# Meeting an Arginine-Rich Face: A Small Binder Against RcdA

One arginine sets the tone of this site. It sits on a helix of the target, with more arginines on either side, so any partner has to deal with a lot of positive charge. The target is RcdA, the regulator of CtrA degradation, from Sphingomonas; the chain shown may be only one domain of it. The binder is a 70-residue miniprotein.

Target sequence: MDVPANGAMVHRRLIDSMYVEAMVLADEARAYFDQGGLAERAMLHPMARVVLSCESLKITTRLMHVIAWLLTQKAIDAGEMSAELADDPLRVLPAGPETEDDALATMPAGTQTLIRASIDLYRRAERMERSRSAPPAASPARAMFERLATRL

Starting binder sequence: GEEIISTEEPMILMEKTKKGTLFIAVFDEYGLEMEEISLEKAEEALEMLKELYPKSAEKIRELFEKVMSQ

Co-folded model of the target and the binder:
């Protein structure tokens, strides 16, 4: 089992998995903001509804950036774009919008779930982007795998 | 091969191969590591993964159970 060949395959599968996750989350967000969250939002104090509108824009922005970045990665994996073009500053994942803990705590449960999911997805994409251009560091996972190996 | 299921951070891929081994890939802040493990060591690998990533232990167990049931 050659590490480079398996590494490229695993990276492609991680990208594909994140893309499916992102598309599902985008649909869940759309459904929530179209109708599914109407009851929750209608019960909010007017100021909380303003905060929710700001947070919904942040969710949309995070998903838009991540999906665009994932599409670029998928194009590279399919041989449709060179890796050098992926290093273009215009194709780098930008800093994502932040959500304050206080703002999160005031949101309905459905909104909180979407906010957390969008932030988590963004952080994972950022980590994948960083790992592509940085050399690997010593890894606890590698140490684990070495302990599982049998020596005779 | 069986279905790969990614979890949240760390991202973990597991696949039961048709030759009777378990392929595991782990992507965390240190990068990507992968290994093919004999099925007789699969339970030991599960316990070590749960120790290494305690916040994700439940999701790791769920992933393992799905993969091993296939």
């Amino acid at each position: 089992m050659d590490v480079p060949a398996n590494g490229a395959m695993v990276h492609r599968r991680l990208i594909d998995s994140m893309y499916v996750e992102a598309m599902v989350l985008a649909d869940e967000a759309r459904a929530y903001f179209d109708q599914g969250g109407l009851a929750e939002r209608a019960m909010l104090h007017p100021m909380a509804r303003v905060v929710l509108s700001c947070e919904s824009l942040k969710i949309t922005t995070r998903l838009m950036h991540v999906i665009a970045w994932l599409l670029t990665q998928k194009a590279i994996d399919a041989g449709e774009m060179s890796a050098e073009l992926a290093d273009d500053p215009l194709r780098v994942l930008p800093a994502g919008p932040e959500t304050e803990d206080d703002a999160l705590a005031t949101m309905p449960a459905g909104t909180q779930t979407l906010i957390r999911a969008s932030i988590d997805l963004y952080r994972r994409a950022e980590r994948m982007e960083r790992s592509r251009s940085a050399p690997p560091a010593a890894s606890p996972a590698r140490a684990m795998f070495e302990r599982l190996a049998t020596r005779l | 091969g069986e279905e790969i299921i990614s979890t949240e951070e760390p991202m973990i891929l597991m696949e039961k191969t048709k030759k009777g081994t378990l392929f595991i890939a782990v992507f965390d802040e240190y990068g990507l590591e992968m290994e093919e493990i004999s099925l007789e060591k699969a339970e030991e690998a599960l316990e070590m993964l749960k120790e290494l990533y305690p916040k994700s232990a439940e999701k790791i167990r769920e992933l393992f159970e799905k993969v091993m049931s296939q």

That arginine is target R127. Near it on the target lie R123, R124 and R130, and further along R142, F145 and L148, while V10 and L14 offer a greasy patch on another helix. The starting binder lays four strands and a helix across all this. Its F27 rests on L14, R127, M128 and S131 of the target, its E33 makes a salt bridge with target R142, and its helix leans on target M144 and L148.

Please keep one thing in mind: every structure and every verdict on binding here is a computer prediction, and nothing has been measured. Each mutant is built from the best design so far, which I call the reference.

1. The first mutant carries E9A, E33Q and E35M. My guess is that this trio weakens binding. In the reference, binder E33 on strand 4 pairs its charge with target R142. Q33 keeps the same neighbours but has only a hydrogen bond to R142, and losing that charge pairing may hurt. M35 gains contact with target L148 and A149, and A9 keeps only a light touch on R127. With three mutations together, none can be blamed alone. The reference stays.

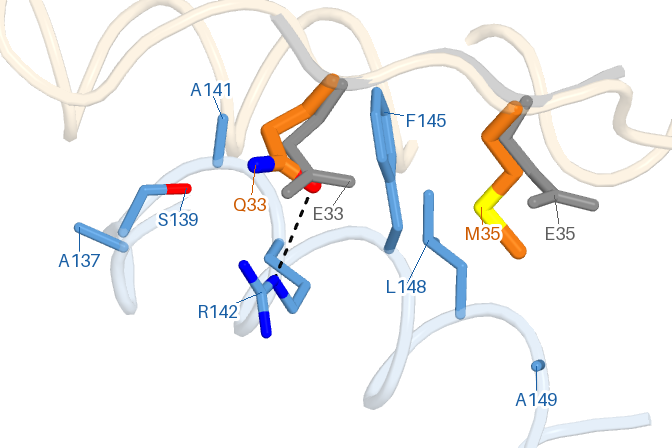
Close-up of E33Q and E35M, old side chains gray, new ones orange, and target residues blue, including R142, F145 and L148. Each close-up shows one of several predicted models, with close polar atoms joined by dashes; the description keeps to bonds found in a majority of the models.

2. Next comes L52I, on the binder's helix. After L52I, the predicted affinity for the target is about the same. L52 sits against target P140; I52 keeps that contact and adds M144. One greasy side chain replaces another of the same size, which probably explains the small effect. The reference is unchanged.

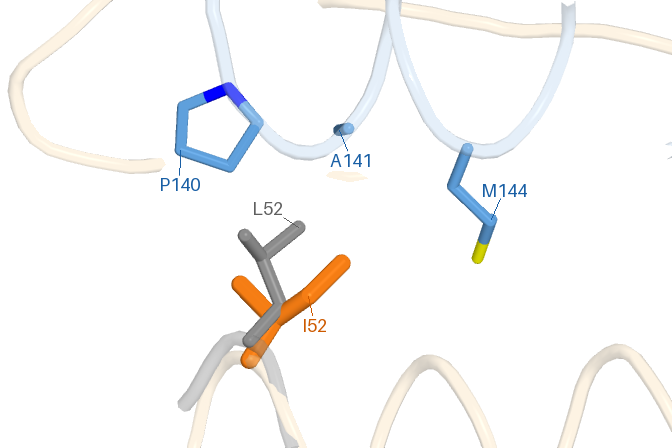
Close-up of L52I with target residues P140, A141 and M144.

3. This mutant combines M11R, F27M and L52V. Probably, the trio leaves the binder holding the target far less tightly. M11 on strand 2 lies against target L14, M18 and R124, and F27 on strand 3 covers L14, R127, M128 and S131. With the mutations in place, the model no longer settles on a trustworthy placement. R11 would bring positive charge towards R124, a likely source of repulsion, but the three changes cannot be separated. We keep the reference.

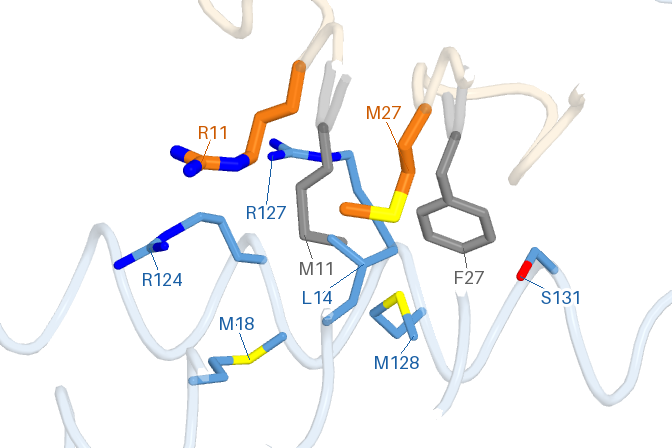
Close-up of M11R and F27M with target residues including L14, M18, R124 and R127.

4. Now D28W, in the loop after strand 3. Against the target, the D28W form is predicted to perform worse than the reference. D28 only grazes target R127. W28 instead lies over A137, A138, S139 and P140, but binder Y30 loses its contacts with S139 and P140, and F27 loses R127. The swap also removes a negative charge close to an arginine, which may matter. The reference stands.

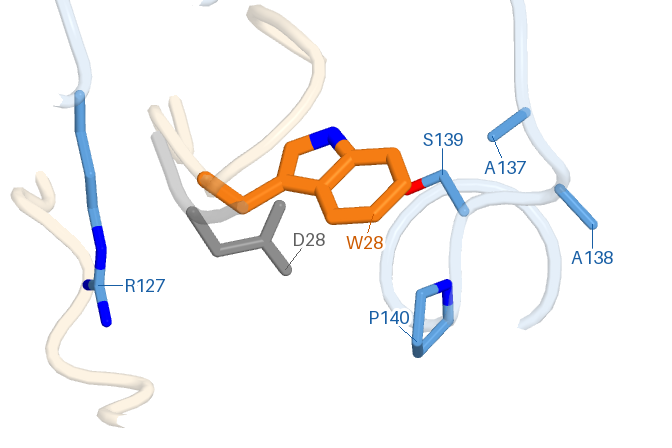
Close-up of D28W with target residues R127, A137, A138, S139 and P140.

5. The same loop position takes a lysine: D28K. Relative to the reference, D28K is predicted to weaken the association with the target greatly. The aspartate was only lightly in touch with target R127, and with K28 the model loses any dependable docking. A positive charge now faces a positively charged neighbourhood, so repulsion is a reasonable inference. The reference remains.

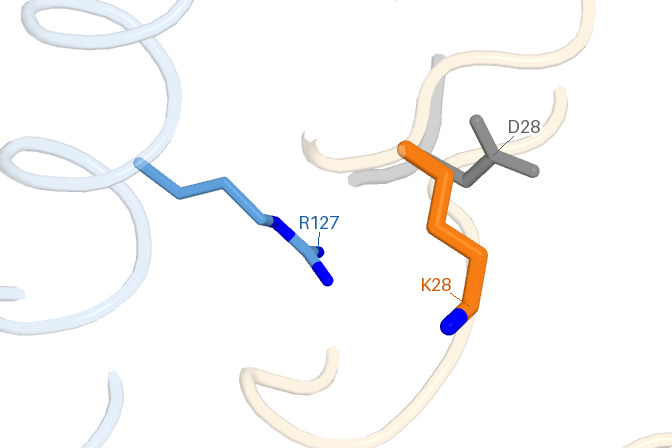
Close-up of D28K with target residue R127.

6. S6D is on strand 1. My guess is that S6D leaves binding about unchanged. Neither the serine nor the aspartate makes a lasting contact with the target in these models, so there is little for the mutation to gain or lose. The reference carries on as it was.

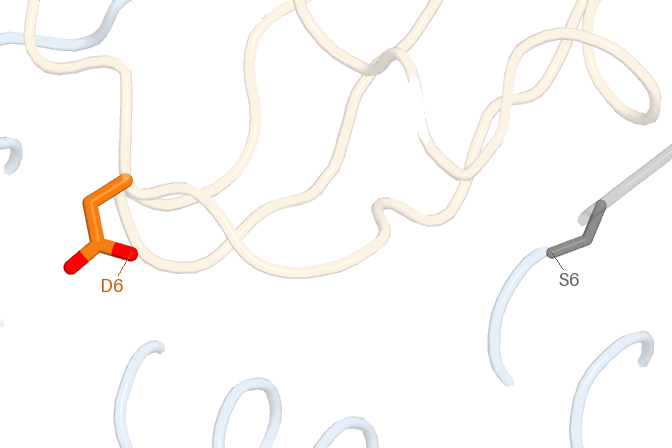
Close-up of S6D, with the old binder laid onto the new pose and no target residue near enough to be drawn.

7. Back to the loop, with D28Q. After D28Q, the predicted affinity for the target is lower. Q28 leaves R127 and brushes S139 and A141 instead. Elsewhere, binder F23 picks up target P4 and E44 forms a salt bridge with R151, while A25 lets go of V10. Those gains do not rescue it. Glutamine is polar but uncharged, so the missing negative charge is again a plausible reason. The reference holds.

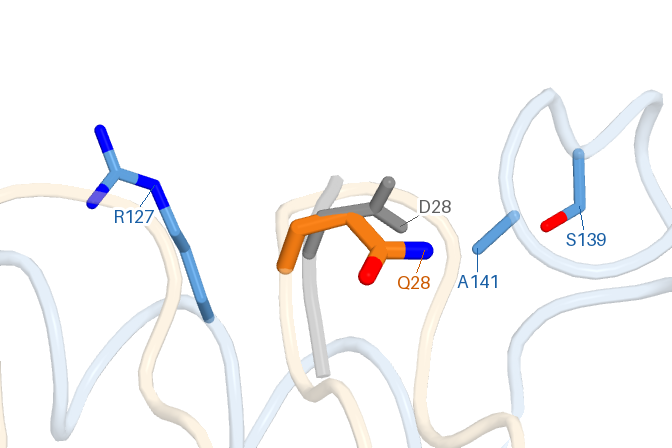
Close-up of D28Q with target residues R127, S139 and A141.

8. Three mutations arrive together: E9N, D28L and L32E. Probably, they leave the binder holding the target much less tightly. In the reference, E9 and D28 lightly touch R127, E9 also reaches D120, and L32 on strand 4 sits against target V10. In the mutant no placement can be trusted. A charged E32 beside greasy V10 looks unfavourable, though this mutant alone cannot single it out. The reference is kept.

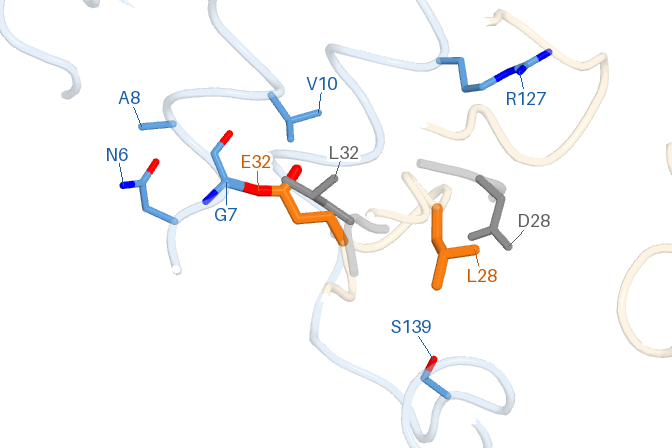
Close-up of L32E and D28L with target residues including N6, G7, V10 and R127.

9. Here are E9Y and L49K. Against the target, the double mutant is predicted to perform far worse than the reference. E9 makes only light contact with D120 and R127, whereas L49 on the binder's helix leans on target M144. The docking becomes unreliable. Lysine in place of leucine against a greasy methionine is a likely problem, but E9Y may contribute too. No change to the reference.

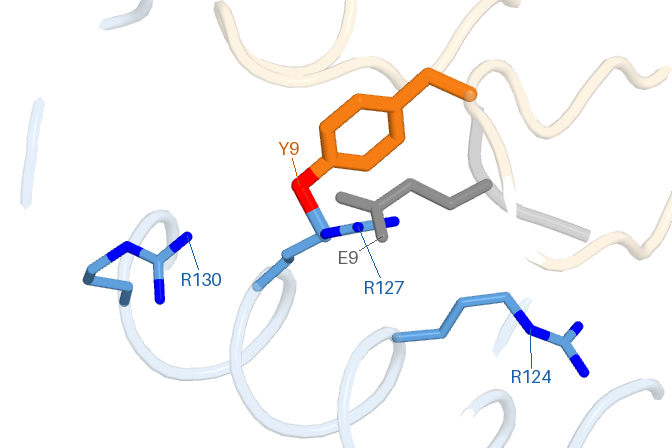
Close-up of E9Y with target residues R124, R127 and R130.

10. Y30I is in the loop before strand 4. Relative to the reference, Y30I is predicted to weaken the association with the target. Y30 rests on target S139 and P140, and I30 keeps both and adds A137. By contacts alone, then, nothing is missing. What does go is the aromatic ring, and that may be the cost. The reference stays.

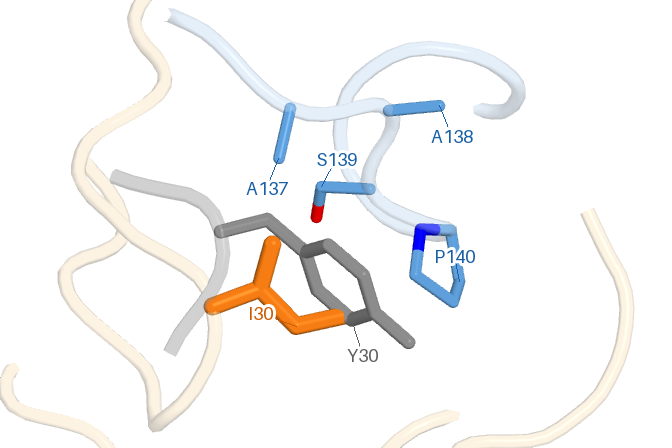
Close-up of Y30I with target residues A137, A138, S139 and P140.

11. L32F is on strand 4. My guess is that L32F weakens binding a great deal. L32 sits against target V10, and the phenylalanine leaves the model without a dependable pose. Both side chains are greasy, so polarity is not the issue; the larger ring may simply not fit. The reference remains in place.

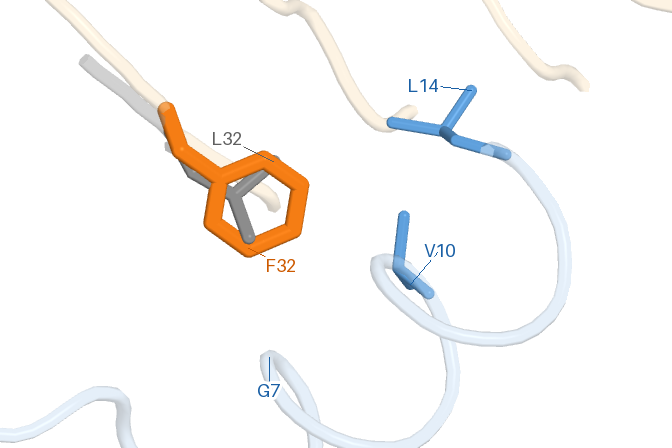
Close-up of L32F with target residues G7, V10 and L14.

12. Y30G and E33Y come as a pair. After them, the predicted affinity for the target is lower. G30 only skims the loop from P136 to S139. Y33 still covers A141, R142 and F145, but the salt bridge with R142 is gone. The whole pose moves, D28 gains a hydrogen bond to S139, and M11 loses L14. Losing the ring at 30 and the charge at 33 could each contribute, and the pair does not tell us how much. The reference is retained.

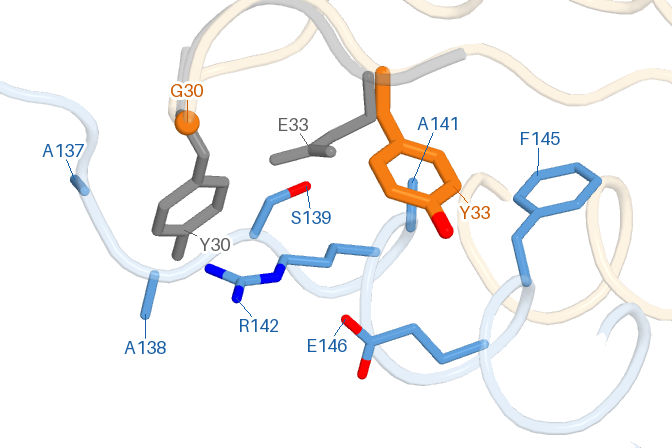
Close-up of E33Y and Y30G with target residues including S139, A141, R142 and F145.

13. A45K is on the binder's helix. Probably, A45K leaves the binder holding the target far less tightly. A45 is a small side chain resting on target L148. Put a long, charged lysine there and the modelled docking falls apart, plausibly because a charge is a poor partner for leucine. The reference stays put.

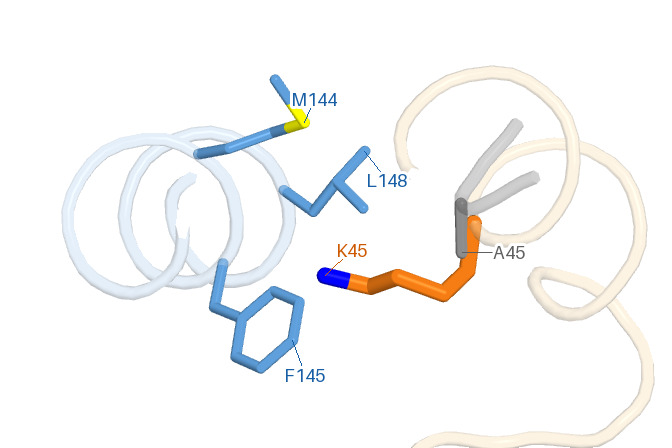
Close-up of A45K with target residues M144, F145 and L148.

14. L32E now comes alone. Against the target, the L32E form is predicted to perform far worse than the reference. The contact with V10 gives way to a model with no reliable pose. This time nothing else has changed, so the damage belongs to L32E itself, and a charge set against a greasy valine is the likely reason. The reference is still the starting design.

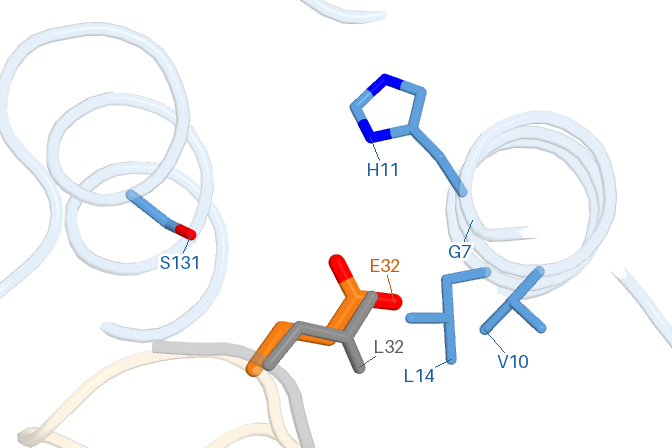
Close-up of L32E with target residues including G7, V10, H11 and L14.

15. F27E and E29D come together. Relative to the reference, the pair is predicted to strengthen the association with the target. E27 keeps L14, R127 and M128, gives up S131, and gains a salt bridge with R127 plus a backbone hydrogen bond to it. D29, where glutamate only grazed R127, now lies against it and forms a salt bridge with R130. The pose shifts as well. Acids paired with arginines offer a natural explanation, though the two mutations are not separated. Both are carried forward in the new reference.

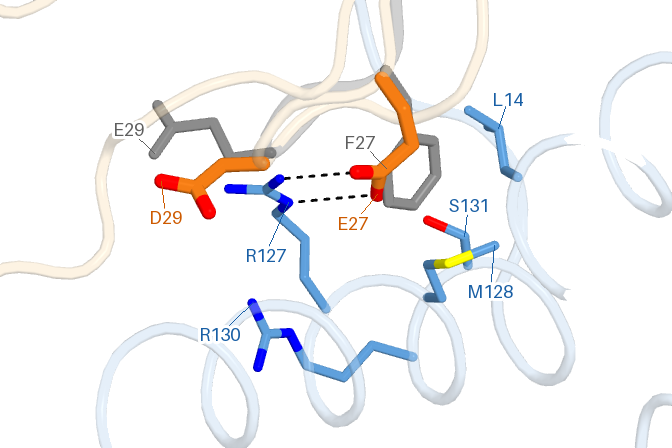
Close-up of F27E and E29D with target residues L14, R127, M128, R130 and S131.

16. On that reference we place E3H, E27I and M48V. My guess is that this trio weakens binding greatly. I27 regains S131 but has no charge to offer R127, so the salt bridge disappears, which may be costly. V48 keeps M144 but loses R147 and L148, and H3, like E3, has no steady contact. Binder E8 does gain a salt bridge with R123, yet the result is poor. Blame cannot be divided. The reference keeps E27.

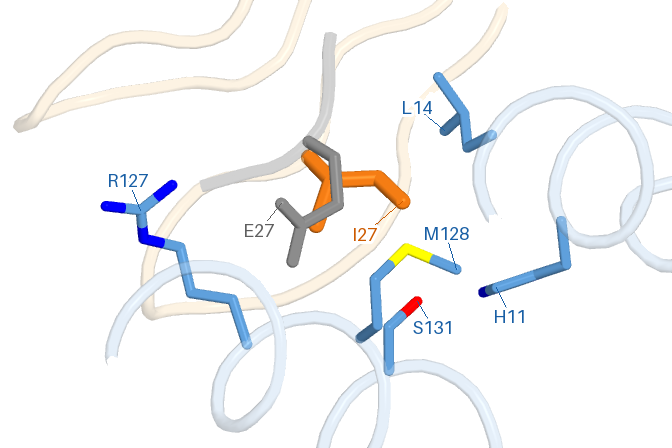
Close-up of E27I with target residues including L14, R127, M128 and S131.

17. I5L, E44L and K50E follow. After them, the predicted affinity for the target is higher. L44, on the helix, trades a salt bridge with R151 for greasy contact with L148 and R151, and A45 regains its contact with L148. Positions 5 and 50 have no steady contact in the new model. A leucine facing L148 is a sensible match, but the gain belongs to the trio. All three mutations join the reference.

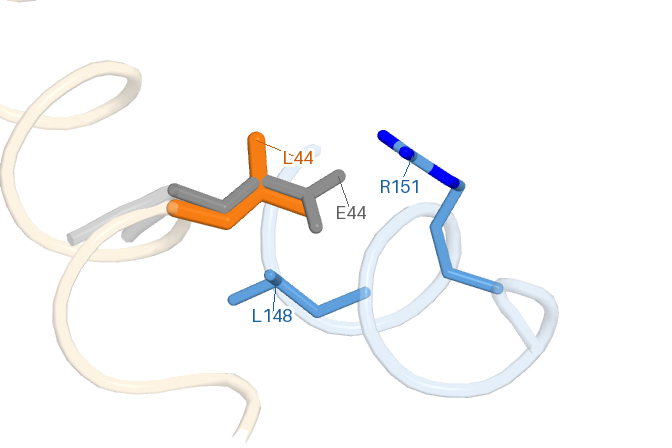
Close-up of E44L with target residues L148 and R151.

18. P10V is on strand 2. Probably, P10V leaves the binder holding the target more tightly, by prediction. The residue itself grazes R127 before and after. The changes are elsewhere: I4 reaches L14 and S17, and S6 forms a hydrogen bond to R124, while M11 loses M18 and R124, and A25 loses V10. The contacts give a mixed picture and do not clearly explain the gain. P10V is carried forward.

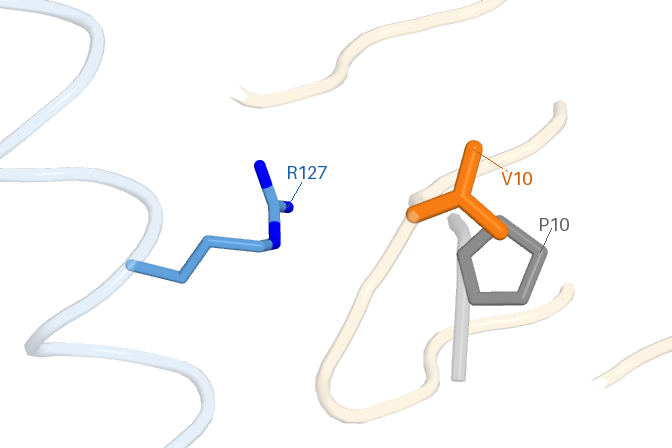
Close-up of P10V with target residue R127.

19. K16I is also on strand 2. Against the target, the K16I form is predicted to perform about on a par with the reference. Neither lysine nor isoleucine has a steady contact with the target, which fits the small effect. The reference keeps K16.

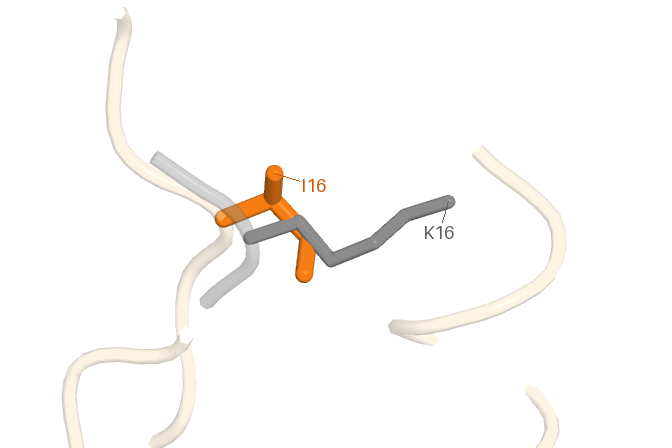
Close-up of K16I, with no target residue near enough to be drawn.

The best design overall is therefore the reference from the P10V mutant. It carries I5L, P10V, F27E, E29D, E44L and K50E, and is predicted to bind far better than the starting design.

Final binder sequence: GEEILSTEEVMILMEKTKKGTLFIAVEDDYGLEMEEISLEKAELALEMLEELYPKSAEKIRELFEKVMSQ

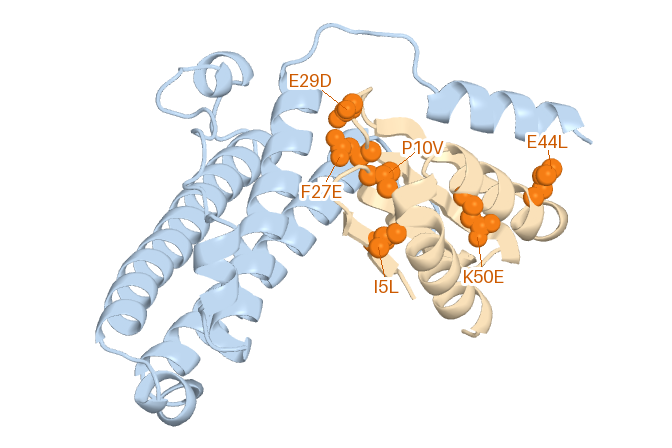
The whole final complex, target pale blue and binder pale orange, with the side chains that differ from the start shown as orange spheres.

So what does this target want from a binder? The predictions favor acids facing its arginines. In the final model, binder E27 pairs with R127, D29 with R130, and E33 with R142. The support for 27 and 29 comes from a joint change, and both mutants that lost E33 carried other mutations. Binder D28 is better supported: tryptophan, lysine and glutamine each do worse there alone, with lysine the worst of them, so keep the aspartate.

The greasy patches want greasy partners of the right size. Binder L32, against target V10, tolerates neither a charge nor a larger ring. Y30, beside S139 and P140, seems to want its aromatic ring. On the helix, A45 should not become lysine, L52 can become isoleucine at little cost, and L44 looks good against L148, though it was tested only in company.

Avoid, above all, positive charge at 28 and 45, and be wary of it at 11 and 49, where the evidence is mixed with other changes. Position 16 looks free to vary. Position 6 did too, but its serine bonds to R124 in the final model, so that freedom may no longer hold.